# Fitting a nanobody to yeast arsenical-resistance protein 2

How does a binder cover greasy side chains when charged and polar groups sit right beside them? Burying hydrocarbon is generally favorable, but a polar group that loses its water needs a new partner. That is the problem posed by this site on arsenical-resistance protein 2 from Saccharomyces cerevisiae.

The target sequence: MVSFITSRQLKGLIENQRKDFQVVDLRREDFARDHITNAWHVPVTAQITEKQLNQLIKGLSDTFSSSQFVKVIFHCTGSKNRGPKVAAKFETYLQEEDITSKFESCILVGGFYAWETHCRESNLKLIVSG

The starting binder, a nanobody: QWQLVESGGGLVQAGGSLRLSCTASGRTFSDDVMGWYRQTAGNEREWVAFITEYGGTVYADSVKGRFTISRDNAKNTVYLQMNSLKPEDTAVYYCARLENSEDTPSPKFYWGQGTPVTVSS

In silico complex, binder last:
Amino acid sequence: MVSFITSRQLKGLIENQRKDFQVVDLRREDFARDHITNAWHVPVTAQITEKQLNQLIKGLSDTFSSSQFVKVIFHCTGSKNRGPKVAAKFETYLQEEDITSKFESCILVGGFYAWETHCRESNLKLIVSG
Amino acid sequence: QWQLVESGGGLVQAGGSLRLSCTASGRTFSDDVMGWYRQTAGNEREWVAFITEYGGTVYADSVKGRFTISRDNAKNTVYLQMNSLKPEDTAVYYCARLENSEDTPSPKFYWGQGTPVTVSS
């Protein structure tokens, strides 16, 4: 099923230089202003399209080796439910394709707002501008 | 030792409202991610909402626009305001605290005992 990760835990993944996770930012124009370091941009209004989902899966398969188990971490701004909605659809796809041994669908609790606040209070430069 | 204690459940007619409370004892939870899950008979616990230590919120699609999670750190309490209730919202509601450590890649959950909610048609 869909899992959850907090901003503090994501900071841990980044600072420990883990290679088994991928952040997917679902915001639209806000991504260009700033975003989590190394995040992939998949902009959605309400739900990820079939085309976007296929492109995301191909990108993941091309980027990570088949021997890895990869946490795919979805987020939006915070109070909008795009993150949970996309994570649920991704999880359904993983189950239908029998690849839950390769990928885990995950939600960043509190989205970009919680991340930005955590980075500011921790004096971390894990947000990329532009 | 700290505990999570839920209250506010009960019987309500469809369209009605309830406010659930969850109070932590023994420790402050101002640095914790807090949330609500619910469970119907024969099913796994279903996530409802989370609120971060920073006040950021996230909701399950089934409750978005009807439920509001909030926190009062001075009272060590988290709330779930449930409006426009439907029979489908009938469940035992559990307060949850998420282990929030940089040293783990996933949170461990700590649960309250649950408060039953019944929504009649």

Numbering runs sequentially along each chain and follows no antibody scheme. However plausible they look, the structures and binding effects here are all computed, not measured. Each variant is made from, and compared with, the working design, meaning the best binder so far.

## CDR3 and CDR2 around the hydrophobic patch

Is P107K, in the binder's CDR3 loop, bad news for binding? Yes, predicted binding is weaker. The proline rests against the target's F4 and Q9. The lysine instead meets target S3 and forms a salt bridge with target E104, while approaching the like charge of target K71. The new ion pair seems not to repay the lost packing and possible repulsion, and proline stays.

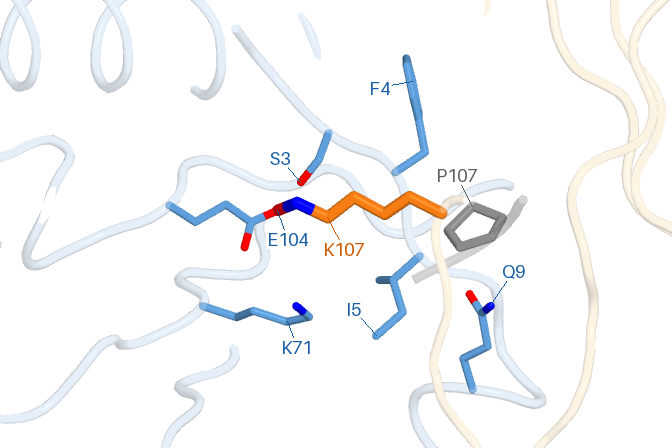
P107K, with the old side chain gray, the new one orange, and target residues including F4, Q9, K71 and E104 blue. These views use one predicted model apiece and draw its polar contacts as dashes; only those that persist from model to model count as bonds in the text.

How would G56N and V58M in CDR2, with S101D in CDR3, change engagement with the target? They are predicted to strengthen it. The binder's N56 reaches target A114, where glycine had no steady partner, and its M58 lies against target S79 and V109, where valine met P84. Binder position 101 only grazes target Q9 either way. Fuller CDR2 packing is a plausible cause, though this variant cannot divide the credit. All three edits enter the working design.

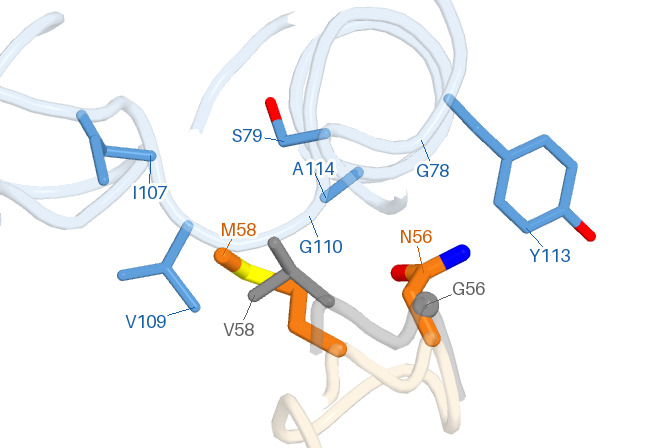
V58M and G56N beside target S79, V109 and A114.

## CDR3 along the polar helix

Is the CDR3 variant E102P, D103R, S106T and P107A an upgrade or a downgrade? Probably a downgrade in predicted binding. Proline at binder position 102 gives up a salt bridge to target K11. The binder's T106 keeps serine's hydrogen bonds, its A107 adds backbone hydrogen bonding with target F4 and Q9, and its R103 finds no lasting partner. The missing ion pair may outweigh those gains, and none of the edits is kept.

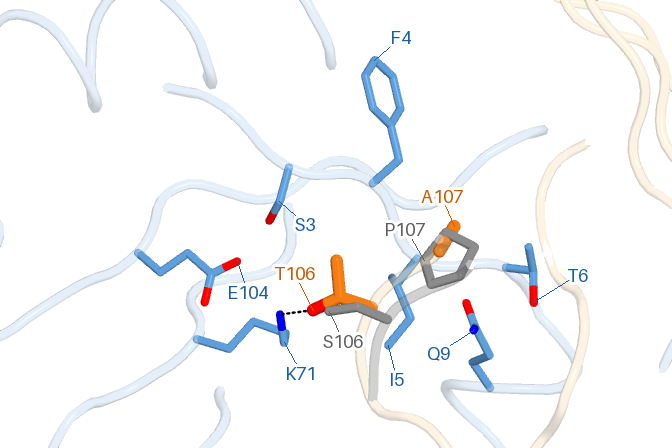
P107A and S106T near target F4, Q9 and K71.

Is D101H better, worse or the same as the working design? Better, by prediction, so histidine is carried forward. Both side chains merely brush target Q9, so local contacts do not explain the gain. Elsewhere, binder M58 trades target S79 for F4 and I107, and binder W47 regains target P84. The benefit may come indirectly, from how the interface settles.

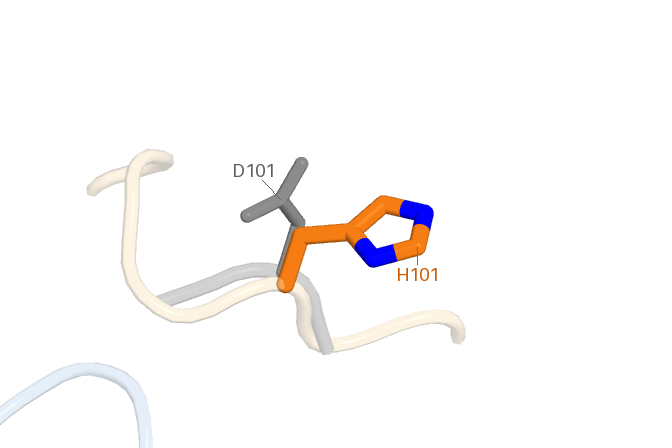
D101H, with no target residue near enough to draw.

How does a variant with E102P alone bind, compared with the working design? It is predicted to bind more weakly. Proline still leans on target R8 and removes a negative charge near target E15, but it cannot pair with target K11. That salt bridge appears worth the nearby repulsion, although proline may also constrain the loop unfavorably. Glutamate stays.

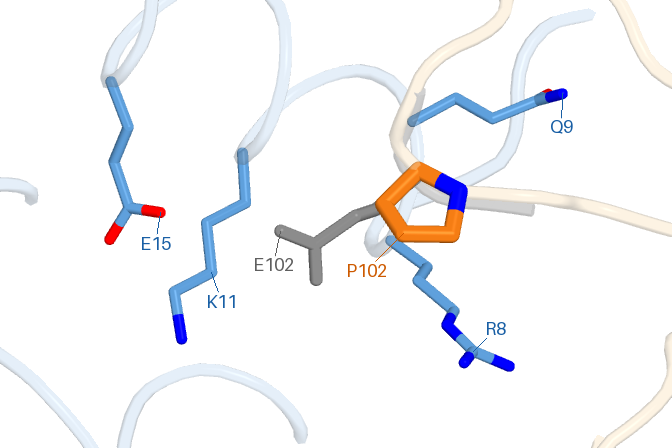
E102P with target R8, Q9, K11 and E15.

Do H101D, T104R and F109Y together disrupt association? No, modelled association is about the same. The binder's D101 gains a backbone hydrogen bond to target Q9, its R104 replaces threonine's bond to Q9 with a backbone one, and its Y109 skims target F4. Meanwhile, binder E53 loses its salt bridge to target R8. Gains and losses may cancel, and the working design is unchanged.

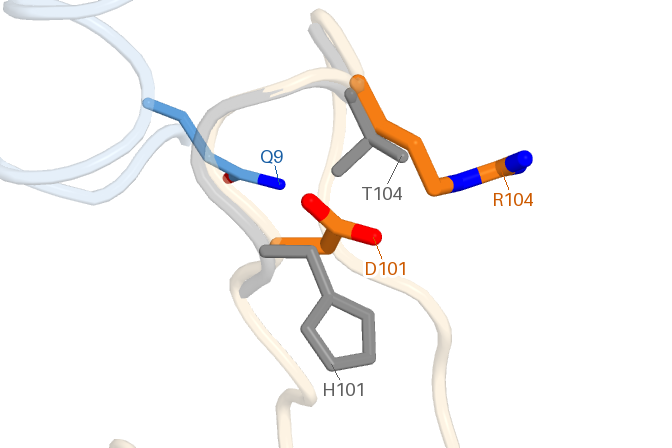
T104R and H101D around target Q9.

## CDR2 between strand and helix

Is combining T28S, N56G, M58V and H101D bad news for binding? Yes, predicted binding falls sharply. Binder position 56 lets go of target A114, and position 58 exchanges target F4, I107 and V109 for P84. Binder position 28, in CDR1, makes no stable contact either way, and 101 remains marginal. Suspicion therefore falls on the shortened CDR2 side chains, and the variant is dropped.

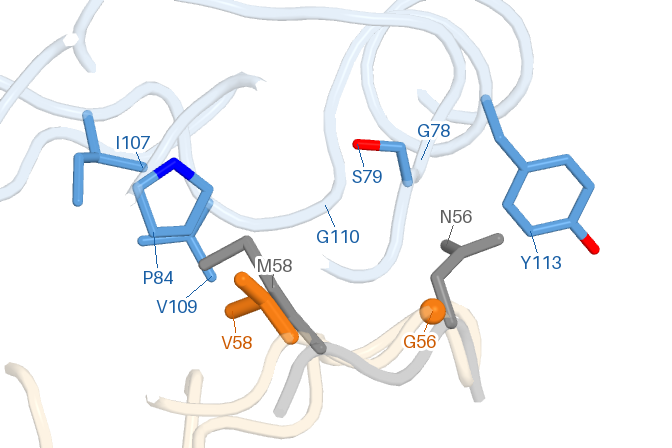
M58V and N56G near target P84, I107, V109 and Y113.

How would N56Y, E99D, H101S and P107A change engagement? They are expected to weaken it. Tyrosine extends from target A114 onto Y113 and T117, hydrogen bonding to the latter. Binder D99 gains a backbone bond to target Q9, which binder S101 only grazes. However, alanine nearly loses proline's hold on target F4 and Q9, and the salt bridge from binder E53 to target R8 disappears. These losses may outweigh the larger footprint on the helix, and nothing is carried forward.

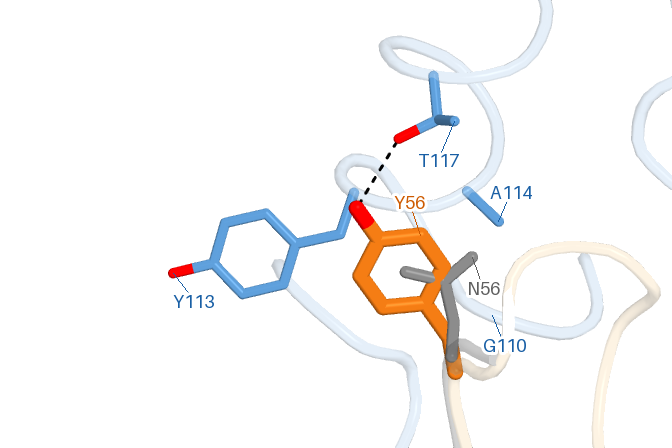
N56Y with target G110, Y113, A114 and T117.

Is the N56G, M58F and T104R variant an upgrade or a downgrade? A large predicted downgrade, and it is set aside. Glycine abandons target A114, and arginine loses threonine's hydrogen bond to target Q9. Phenylalanine sits against target G78 and G110 instead of F4, I107 and V109. A rigid ring may be unable to follow methionine's flexible path, though the accompanying edits could share the blame.

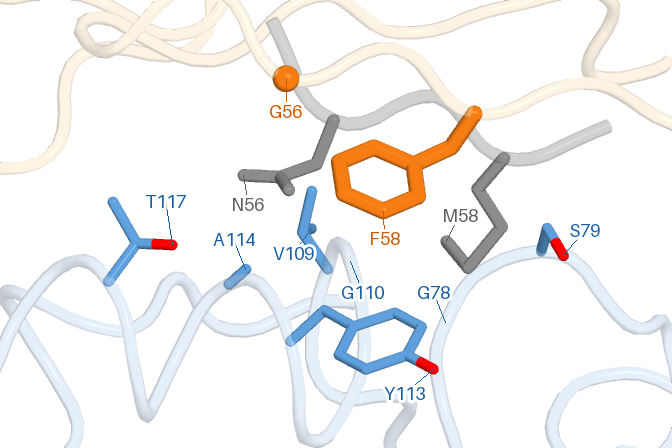
M58F and N56G beside target G78, V109, G110 and A114.

How does M58V on its own compare with the working design? Its computed binding is far weaker. Valine touches target K80 in place of the hydrophobic F4, I107 and V109, and the binder's framework W47 loses target F4 and P84. This isolates position 58 as important, probably because a short, branched side chain lacks the reach. Methionine stays.

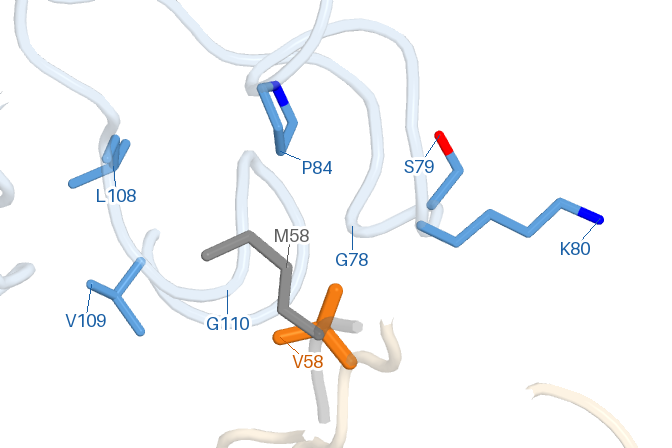
M58V among target K80, P84 and V109.

## CDR1 and CDR3 near the target's N-terminal segment

Is V33Q, in CDR1, better, worse or the same for binding? Far worse, as predicted, so valine remains. Valine nestles against target T6, while the glutamine variant yields no reliable bound arrangement. A longer, polar side chain may fit poorly here, but there are no dependable new contacts to confirm that.

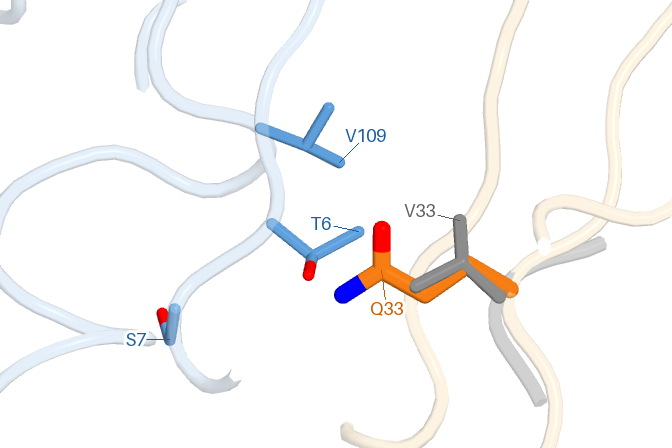
V33Q with target T6, S7 and V109.

Do E99D, T104R, S106L and P107A disrupt association? Yes, severely, according to the prediction. Leucine adds packing against target K71 and E104, but arginine loses the hydrogen bond to target Q9, and alanine scarcely reaches target F4 and Q9. Binder position 99 stays peripheral, while binder D31 and N100 lose hydrogen bonds to target R8. Several losses seem to accumulate, and the edits are discarded.

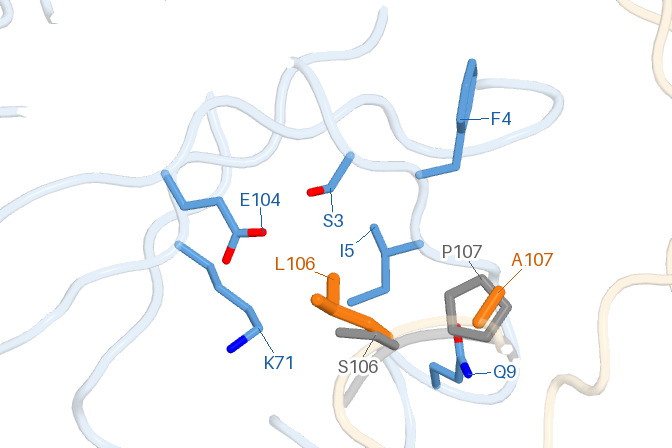
S106L and P107A near target F4, Q9, K71 and E104.

Are H101D, D103R, T104R and F109Y bad news for binding? No, they bring a slight predicted improvement, and all join the working design. Binder D101 and R104 make backbone hydrogen bonds to target Q9, and binder Y109 lightly meets target F4. Only D103R separates this variant from the earlier neutral trio, yet neither residue at 103 holds a steady target contact. Its small benefit might reflect loop shape or longer-range electrostatics.

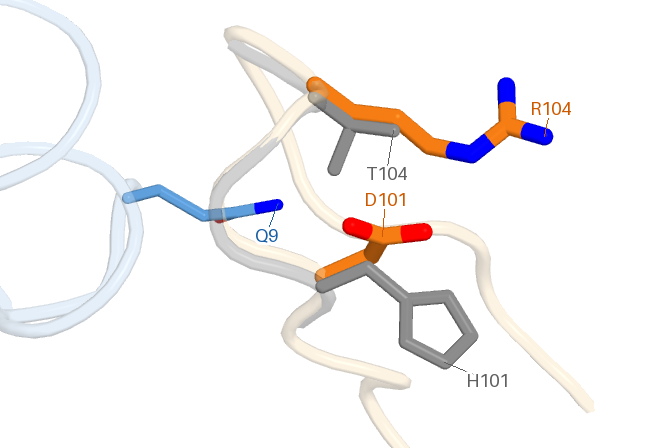
H101D and T104R beside target Q9.

How would F50W and N56L in CDR2, with P105Y and P107H in CDR3, change engagement? They are predicted to weaken it greatly and are not kept. Beforehand, binder F50 covers target F4 and V109, binder N56 meets target A114, and the prolines engage target K71, F4 and Q9. Afterwards, the binder cannot be placed with confidence. Added bulk or a looser loop could be responsible, but no single edit can be blamed.

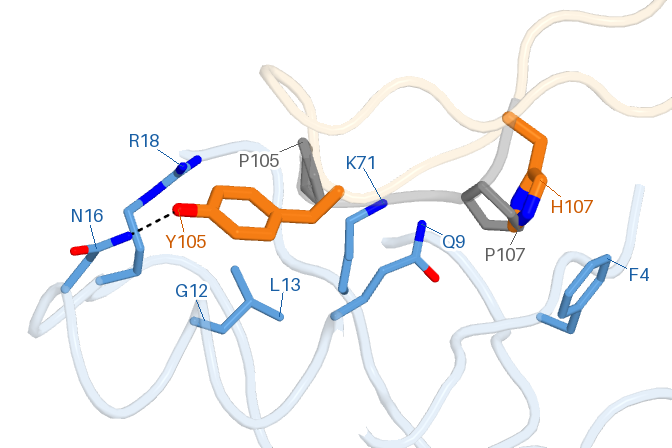
P105Y and P107H with target residues including F4, Q9 and K71.

## The whole interface

The best design carries G56N, V58M, S101D, D103R, T104R and F109Y relative to the start. It is predicted to bind far better, with a confidently modelled interface.

Its sequence: QWQLVESGGGLVQAGGSLRLSCTASGRTFSDDVMGWYRQTAGNEREWVAFITEYGNTMYADSVKGRFTISRDNAKNTVYLQMNSLKPEDTAVYYCARLENDERRPSPKYYWGQGTPVTVSS

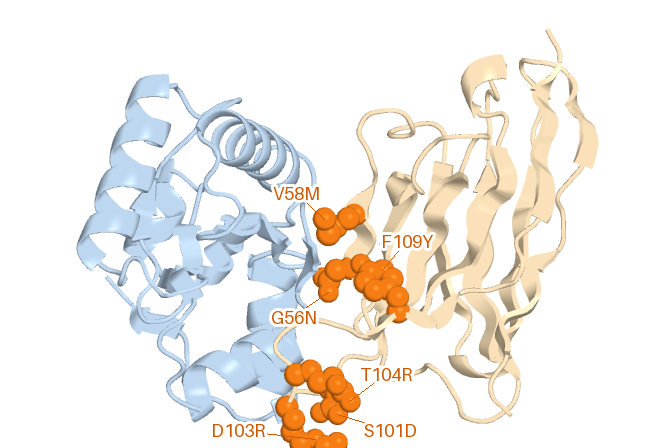
The final complex, with the target pale blue, the binder pale orange, and side chains that differ from the start as orange spheres.

The predictions favor hydrophobic cover over the target's F4 and V109, supplied by the binder's V33, W47, F50, M58 and P107. Single edits support long, flexible methionine over valine at 58, compact valine over glutamine at 33, and proline over lysine at 107. Binder Y54 and N56 extend the interface onto the target helix bearing A114 and H118, though their separate contributions are untested.

On the polar side, the predictions favor glutamate at binder position 102, paired with target K11, and the best design also uses CDR3 backbone hydrogen bonds to target Q9 and K71. They disfavor proline at 102, shortening 58, and combinations that add outlying contacts while loosening the hold on target F4, R8 and Q9.